The target is a fimbrial protein from Pseudomonas, possibly a single domain of it.

Target sequence: MVQLIKIGPILPGSRLNSTAVAKATSYVHNIFGTPIPDLSANIFLPSINFLVPTCQTRDMNVNLGDIYIGKFQGIGSEAGKQDFDIRLENCPGGFTKILYRLDPINETIDSDKGIIRIDKGSDAAAGIAVRIASRDSKLKLGTQQKIPNYVGEKGTYSIPLTASYYQTGAITPGTANASLEFTIEYQ

Starting antibody Fv, with heavy (H:) and light (L:) chains each numbered sequentially: VH: QVQLVQSGAEVKKPGASVKVSCKASGYNFDDSFMHWVRQAPGQGLEWMGETGNYDGETTYNEKFKGKATMTRDTSTSTAYMELSSLRSEDTAVYYCTIEFISEPGLEYWGQGTLVTVSS VL: DIVMTQTPLSLSVTPGQPASISCRSSQSLLNDYGETELEWYLQKPGQSPKLLIYKVSNRASGVPDRFSGSGSGTDFTLKISRVEAEDVGVYYCFQKYGVSLTFGQGTKLEIK

The two are predicted to dock like this:
């Protein structure tokens, strides 16, 4: 149980951060004649609840699902695209915009294309990365972006994203996990 | 040093279009928002809209939806505002002004671009 | 849209005397975070606008302390304790409540 405890006055204009951690888990499916997932991705987006009116979100896992290595068409190709939304509940009204930023915990390969390295480990795939992109707009990892549908009113908003596998080299089967942090700023 | 340099004055005929540029320097363009403000001759200031300089997401003043198109080119640190179907009431000085996430208000303004619409 | 109404629209002041400009909004500018984003700008003749006051009462960098802002809700005031010749120009209030931002119609300050 996470309990929000106000220790002192929250000053006007104070930044309240919802740190987002996205984890992508990939499994290699059926290449070796066993029911082992090829690639699966989990994106963890932790939520922070405060007594001050702020957008609320929950931890989430985005599972890209199992995919055959044969679905990739070479270096720079994508496969296993999965749409997902970051849902922001009880966002405050009266701001001109609400900004978000995605910061990978994993090493960034290409921030403009949203490409991040997967977790290391003995079970990890090779030649595979995770790509995060916006469905409605352009997304750069580590850069503040507008929540595109914010209308200045209290309510629920969504950030429409996609996650996919991205081929970086010759693929070997394994897991493909990645994590990102998610930050919100009110303007 | 933050600077905003706008394109030069324009004279256009009714029905034409115009594209005003605003080149920014002295800061990280991607971490800012460009606002456009118009001022008709002898009149007050009127906010037209804002664009996120990285993501290109634009919030228009409802009055200018369909009239103005705000864009940018991150590789040149340049914002653009295009007016279509020009009429004589579009004659005005057009300002760009930049908002930084970490700074209060609109401290930095372009020099203004006079657009004159006459037959 | 939120309408911002300034009074007076024109003001003639003897140097060294105080000046006061009122700005009234058509609705409360208090956001759900408990903040009010009300700004004041000065446009000197032939120049681009310059920020004077942000968040109702905070002076921008380099603004003399003779300028002060106050107010809440729908009623806001800019005061100049002692008008100087360099203060000539048009003063605008500017509201940043929600996604539709608006200026007041302006108040022209002149020296008598």
């Amino acid at each position: 149980m996470v309990q929000l405890i106000k220790i002192g006055p929250i000053l006007p204009g104070s930044r309240l951060n919802s740190t987002a951690v996205a984890k992508a888990t990939s499994y290699v499916h059926n290449i070796f004649g066993t029911p082992i997932p090829d690639l699966s991705a989990n994106i963890f987006l932790p939520s922070i609840n405060f007594l001050v009116p702020t957008c609320q979100t929950r931890d989430m896992n985005v599972n890209l699902g199992d995919i055959y290595i044969g679905k990739f068409q070479g270096i720079g190709s994508e496969a296993g695209k999965q749409d997902f939304d970051i849902r922001l509940e009880n966002c405050p009204g009266g701001f001109t915009k609400i900004l978000y930023r995605l910061d990978p915990i994993n090493e960034t390969i290409d921030s403009d294309k949203g490409i991040i390295r997967i977790d290391k480990g003995s079970d990890a795939a090779a030649g595979i990365a995770v790509r995060i992109a916006s469905r409605d707009s352009k997304l750069k990892l580590g850069t503040q972006q507008k929540i595109p549908n914010y209308v200045g009113e209290k309510g629920t908003y969504s950030i429409p994203l996609t996650a996919s596998y991205y081929q970086t080299g010759a693929i070997t089967p394994g897991t493909a996990n990645a994590s990102l942090e998610f930050t919100i700023e009110y303007q | 040093q933050v600077q905003l340099v706008q394109s030069g004055a324009e004279v256009k005929k009714p029905g034409a279009s115009v594209k005003v540029s605003c080149k920014a320097s002295g800061y990280n363009f991607d971490d800012s928002f460009m606002h456009w403000v118009r001022q008709a001759p002898g009149q007050g200031l009127e906010w037209m809209g804002e664009t996120g300089n990285y993501d290109g997401e634009t919030t228009y003043n409802e009055k200018f939806k369909g009239k103005a198109t705000m864009t940018r080119d991150t590789s040149t640190s340049t914002a653009y505002m295009e007016l279509s179907s020009l009429r004589s009431e579009d004659t005005a000085v057009y300002y760009c002004t930049i908002e930084f996430i970490s700074e209060p208000g609109l401290e930095y303004w372009g020099q203004g671009t006079l657009v004159t619409v006459s037959s | 849209d939120i309408v911002m109404t300034q009074t007076p629209l024109s003001l003639s002041v003897t140097p060294g005397q105080p000046a006061s400009i009122s700005c009234r909004s058509s609705q409360s500018l208090l956001n759900d975070y408990g903040e009010t984003e009300l700004e004041w700008y000065l446009q000197k003749p032939g120049q681009s606008p310059k920020l004077l006051i942000y968040k109702v009462s905070n002076r921008a960098s380099g603004v003399p302390d003779r300028f002060s802002g106050s107010g809440s809700g729908t009623d806001f005031t800019l005061k100049i304790s002692r008008v100087e010749a360099e203060d000539v120009g048009v003063y605008y209030c500017f509201q940043k409540y929600g996604v539709s931002l608006t200026f007041g119609q302006g108040t022209k300050l002149e020296i008598k």

All structures and binding effects here are computed, not measured, and may be mistaken.

## Trial 1

Replacing H:Gly52 with Ser, H:Ile101 with Tyr and L:Lys55 with Asn gives a much poorer predicted binder than the starting design. H:Ile101 originally rests against target Leu99 and Gln144, while H:Gly52 and L:Lys55 only graze the target. The variant cannot be placed reliably, so the cause is unclear.

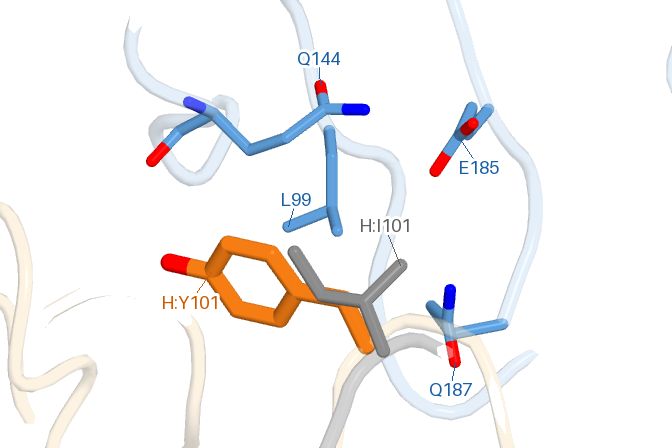
H:Ile101 to Tyr, overlaid on the earlier pose near target Leu99 and Gln144, with the old side chain gray, the new one orange and target residues blue. These views use one predicted model apiece and draw its polar contacts as dashes; the text follows the consensus of the predictions, so the two can differ.

## Trial 2

With H:Asp30 to Gln, H:Asp31 to Ser and L:Tyr97 to Ser, the design is predicted to bind far worse. H:Asp30 forms a salt bridge with target Lys140, which neutral Gln cannot keep. L:Tyr97 covers target Gly94, and H:Asp31 just brushes Thr143. Lost charge or lost ring surface could be responsible, but no dependable pose emerges.

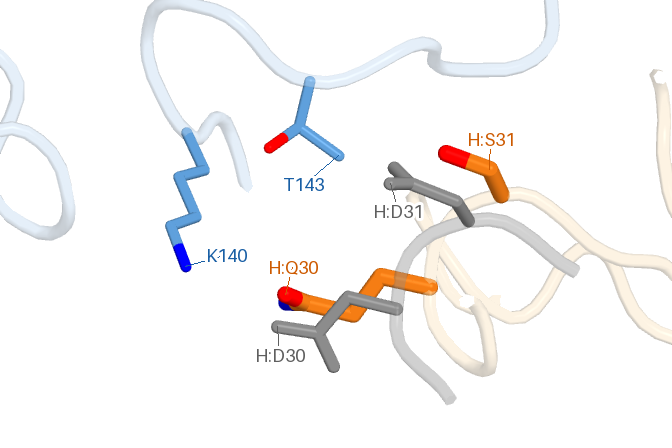
H:Asp30 to Gln and H:Asp31 to Ser, overlaid on the earlier pose beside target Lys140 and Thr143.

## Trial 3

H:Phe33 to Met with L:Tyr33 to Lys makes a far poorer predicted binder. In the incumbent, the heavy-chain ring lies against target Lys97, Leu99 and Lys146, and the light-chain ring against Val52 and Phe95. The variant's placement is uncertain, though flexible side chains plausibly fill these sites less well, especially a charged one on a nonpolar patch.

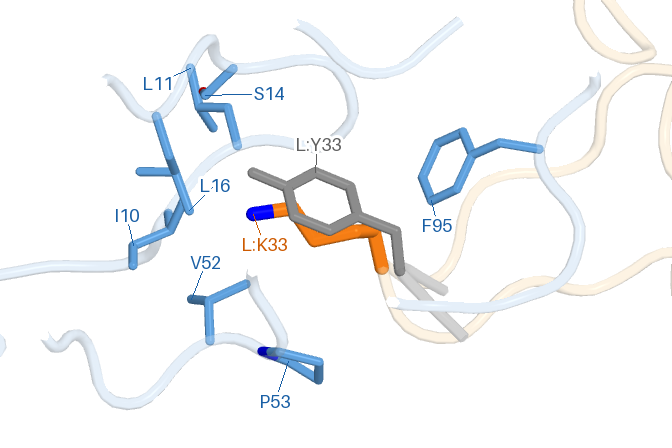
L:Tyr33 to Lys, overlaid on the earlier pose near target Val52, Pro53 and Phe95.

## Trial 4

L:Asp32 to Phe alone is predicted to bind much worse. The Asp sits against target Pro92 and Gly93 and hydrogen-bonds to the Gly93 backbone through both its main chain and its side chain. Phe cannot supply that side-chain bond and may crowd the target loop, although the variant has no trustworthy pose to confirm this.

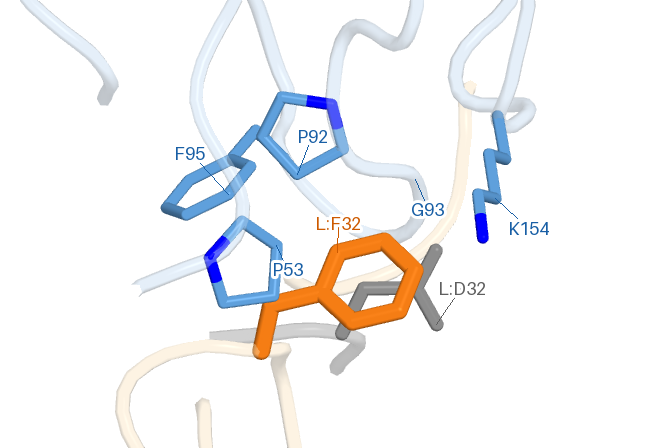
L:Asp32 to Phe, overlaid on the earlier pose beside target Pro92, Gly93 and Lys154.

## Trial 5

Changing H:Phe33 to Glu yields a much poorer predicted binder, with no reliable pose. An acid might seem suited to target Lys97 and Lys146, but H:Glu50 already pairs with both, and H:Glu99 with Lys97. The site probably needs a nonpolar surface against Leu99 and the lysines' hydrocarbon stems more than another charge.

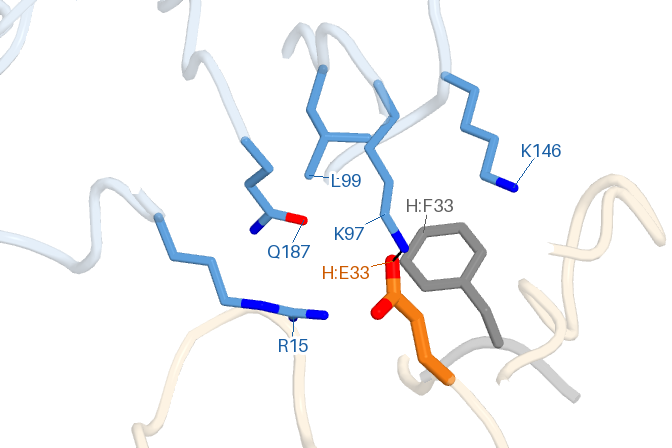
H:Phe33 to Glu near target Lys97, Leu99 and Lys146.

## Trial 6

The combination of H:Tyr54 to Arg, H:Glu57 to Arg and L:Tyr97 to Ser is predicted to bind far worse. H:Tyr54 spreads across target Lys138, Leu139, Lys140, Thr143 and Gln145, while H:Glu57 hydrogen-bonds to Ser137 and Lys146. Arginines may be repelled by this lysine-rich surface. However, the pose is unresolved and the ring over target Gly94 is also gone.

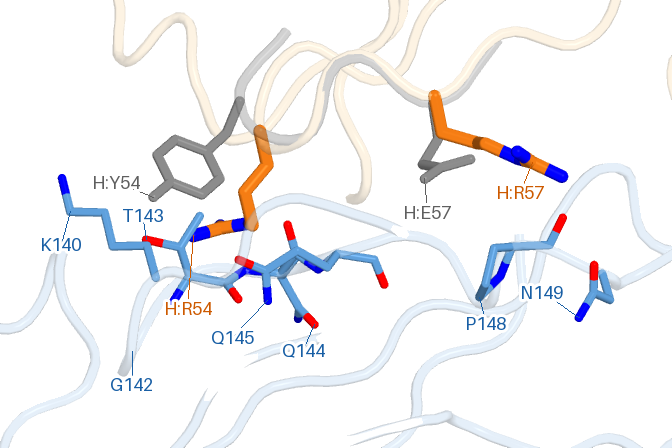
H:Tyr54 to Arg and H:Glu57 to Arg, overlaid on the earlier pose near target Lys140, Gln145 and Pro148.

## Trial 7

Together, H:Glu57 to Ile, H:Glu99 to Asp and L:Tyr33 to Phe produce a far poorer predicted binder. Ile lacks a polar side chain for target Ser137, and the shorter Asp may not reach Lys97. Phe retains the ring that meets target Val52 and Phe95. Without a credible pose, these effects cannot be separated.

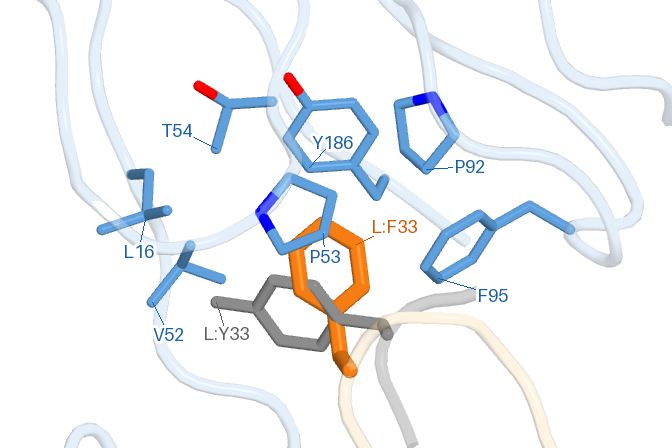
L:Tyr33 to Phe, overlaid on the earlier pose among target Val52, Pro53, Phe95 and Tyr186.

## Trial 8

H:Glu57 to Asn is predicted to bind better and becomes the incumbent. Asn keeps the main-chain hydrogen bond to target Lys146, leaves Ser137 and touches Pro148. Its neighbors adjust: H:Asn53 gains a hydrogen bond to the target Gln144 backbone, and H:Tyr54 gains one to Asp112 while leaving Thr143. H:Asp55 leaves target Gln145 and bonds to Ser137 through its side chain instead of its backbone. A shorter, neutral polar residue may let CDR-H2 settle more favorably.

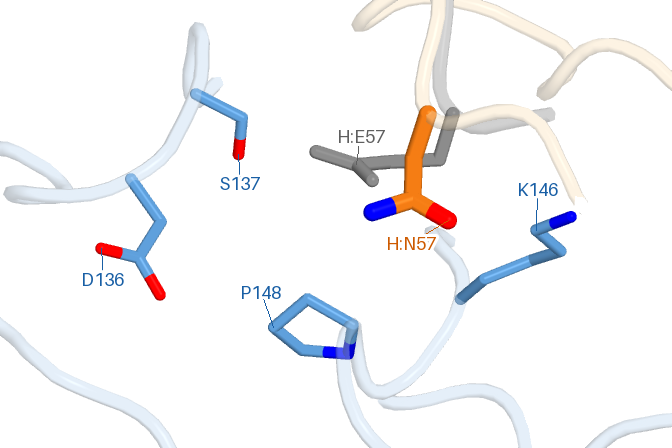
H:Glu57 to Asn near target Ser137, Lys146 and Pro148.

## Trial 9

Pairing L:Leu29 to Ser with L:Tyr33 to Phe gives a better predicted binder, and both carry forward. In the incumbent, L:Tyr33 hydrogen-bonds to the target Pro53 backbone and contacts Pro92, Phe95 and Tyr186. Phe loses that bond but keeps those contacts and adds Val52, Pro53 and Thr54. Elsewhere, H:Asp55 releases target Ser137 and L:Val99 leaves Tyr150.

This largely nonpolar patch may prefer a ring without a hydroxyl, which would point to the other replacements for the drop in trial 7. L:29 makes no lasting target contact either way, but an indirect contribution remains possible.

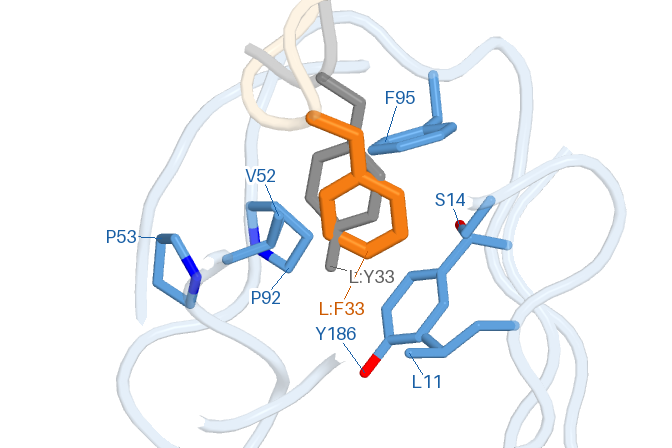
L:Tyr33 to Phe among target Val52, Pro53, Pro92, Phe95 and Tyr186.

## Trial 10

L:Gly98 to Lys is predicted to bind about as well as the incumbent, which stays. Lys preserves the backbone hydrogen bond with target Gly94, lies along Gly94, Gly152 and Glu153, and forms a salt bridge with Glu153. Meanwhile L:Lys96 loses contact with target Thr96. That loss, or the cost of immobilizing and desolvating a lysine, may offset the gain.

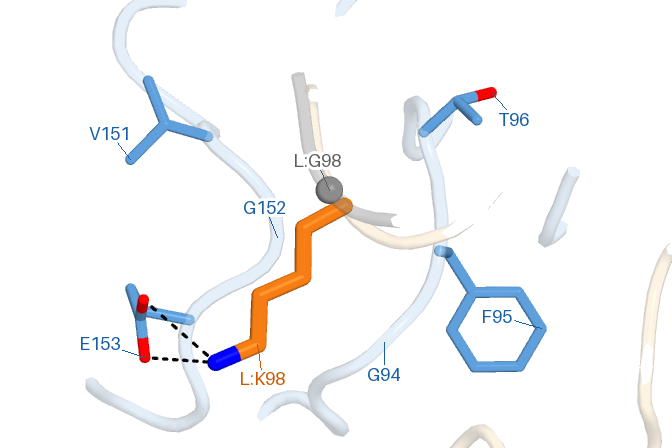
L:Gly98 to Lys beside target Gly94, Gly152 and Glu153.

## Trial 11

With H:Ile101 to Val, H:Gly105 to Val and L:Gly98 to Lys, the design is predicted to bind better and becomes the incumbent. H:Val101 stays against target Gln144, loses Leu99 and gains a main-chain hydrogen bond to Gln187. H:Pro104 now also meets target Gln187, and H:Asn57 rests against Lys146. L:Lys98 behaves as in trial 10.

Since Lys alone made little difference, the CDR-H3 replacements probably matter. H:Val105 has no persistent target contact but may restrict the loop's shape.

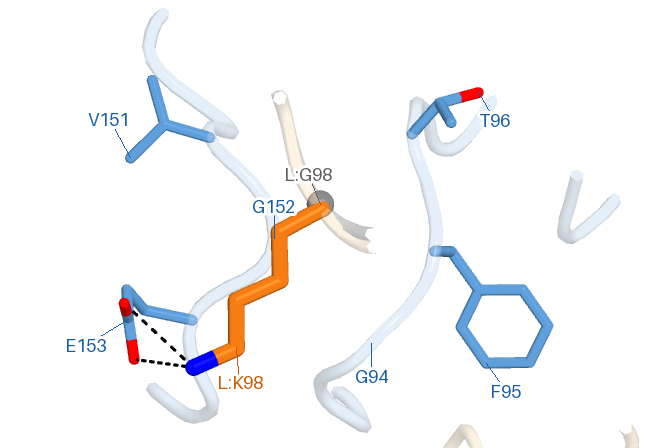
L:Gly98 to Lys near target Gly94, Gly152 and Glu153.

## Trial 12

Replacing H:Asp31 with Gln, H:Pro104 with Ser and L:Ser100 with Gln results in a much poorer predicted binder. H:Gln31 only skims target Gly142 to Gln144, H:Ser104 keeps the Gln187 contact, and L:100 still makes no steady contact. The losses appear elsewhere: H:Asn53 and H:Tyr54 give up their hydrogen bonds to target Gln144 and Asp112, and H:Glu50 no longer lies against Lys97. Removing Pro may loosen CDR-H3, but the local contacts do not explain the drop.

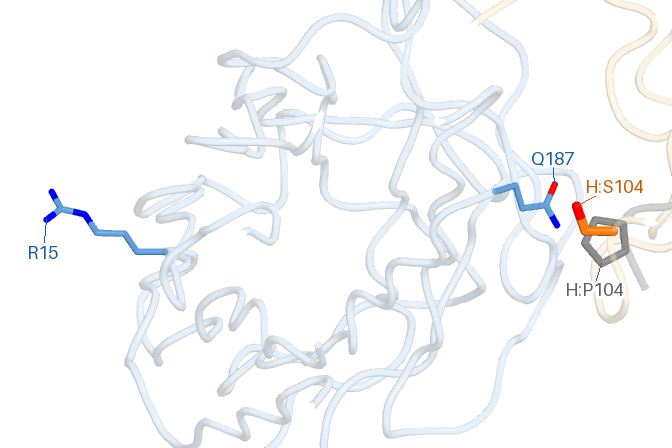
H:Pro104 to Ser near target Arg15 and Gln187.

## Trial 13

H:Tyr54 to Asn with L:Asn31 to Val is predicted to bind far worse. H:Asn54 loses the hydrogen bond to target Asp112 and only grazes Lys138, Leu139, Lys140 and Gln145, which the ring covers in the incumbent. L:Val31 keeps target Gly94 but loses Phe95, and H:Glu50 again loses its close fit against Lys97. The missing Tyr surface is the likeliest cause, though it is not tested alone.

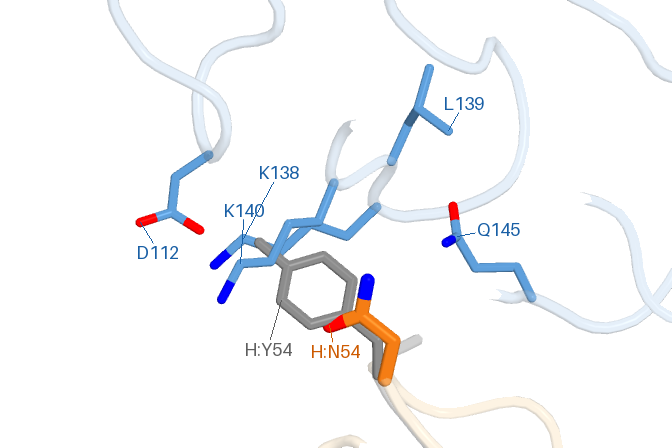
H:Tyr54 to Asn beside target Asp112, Lys138, Leu139, Lys140 and Gln145.

## Trial 14

H:Asn53 to Ser, H:Gly56 to Ala and L:Glu37 to Lys leave predicted binding essentially unchanged, so none is kept. H:Ser53 gives up the hydrogen bond to the target Gln144 backbone, while L:Lys37 makes one to the Gln187 backbone, which Glu does not engage. H:56 has no lasting contact in either form. The gain and loss may cancel.

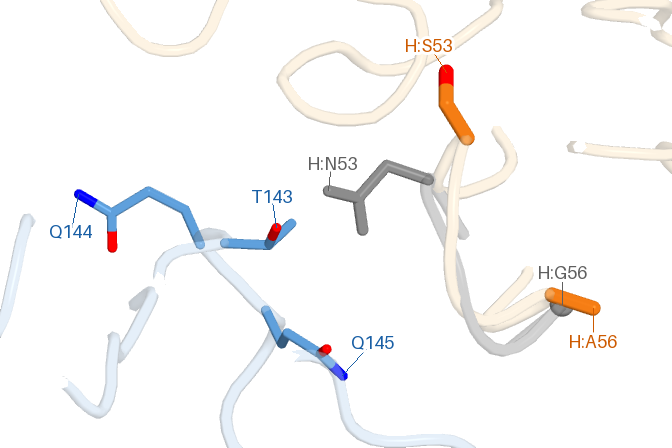
H:Asn53 to Ser and H:Gly56 to Ala near target Thr143, Gln144 and Gln145.

## Trial 15

Combining H:Asp31 to Gln, H:Val101 to Ile and L:Glu37 to Lys makes a better predicted binder, and all are kept. The restored H:Ile101 retains Val's contacts with target Gln144 and Gln187. H:Gln31 lightly touches target Thr143 and Gln144, L:Lys37 just reaches Gln187, and L:Phe33 loses Pro53.

These small changes do not explain the gain, although Lys may suit the acidic region around target Glu185 and the chain's end better than Glu does. The result also suggests that H:Gln31 was not the main problem in trial 12.

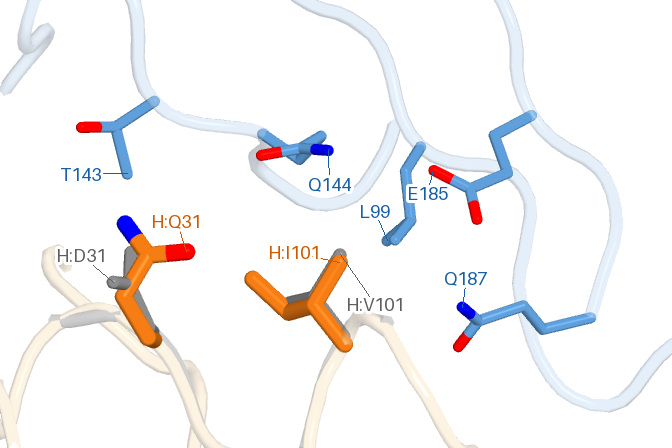
H:Val101 to Ile and H:Asp31 to Gln near target Leu99, Thr143, Gln144 and Gln187.

## The resulting design

The trial 15 design is the best overall and is predicted to bind far better than the start, with a confidently modelled interface. It carries H:Asp31 to Gln, H:Glu57 to Asn, H:Gly105 to Val, L:Leu29 to Ser, L:Tyr33 to Phe, L:Glu37 to Lys and L:Gly98 to Lys.

Final sequence: VH: QVQLVQSGAEVKKPGASVKVSCKASGYNFDQSFMHWVRQAPGQGLEWMGETGNYDGNTTYNEKFKGKATMTRDTSTSTAYMELSSLRSEDTAVYYCTIEFISEPVLEYWGQGTLVTVSS VL: DIVMTQTPLSLSVTPGQPASISCRSSQSSLNDFGETKLEWYLQKPGQSPKLLIYKVSNRASGVPDRFSGSGSGTDFTLKISRVEAEDVGVYYCFQKYKVSLTFGQGTKLEIK

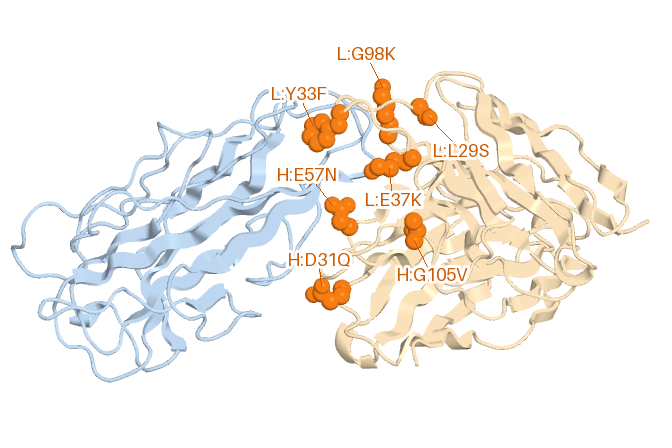
The final complex, with the target pale blue, the binder pale orange and side chains that differ from the start as orange spheres.

## What the target wants

The predictions favor aromatic rings at H:33 against target Lys97, Leu99 and Lys146, at H:54 across Lys138 to Lys140, and at L:33 on the patch around Val52 and Phe95. Acids at H:30, H:50 and H:99 pair with the target's lysines, while Asn is preferred to Glu at H:57. L:Asp32 grips the target Gly93 backbone and, in the final model, pairs with Lys154. CDR-H3 meets target Gln144 and Gln187 with a branched nonpolar residue at H:101 and Pro at H:104.

The clearest things to avoid are an acid at H:33 and a bulky ring at L:32. Combined replacements also caution against arginines in CDR-H2 and against removing the rings at H:54, L:33 or L:97. An added salt bridge, such as L:Lys98 with target Glu153, need not improve predicted binding by itself.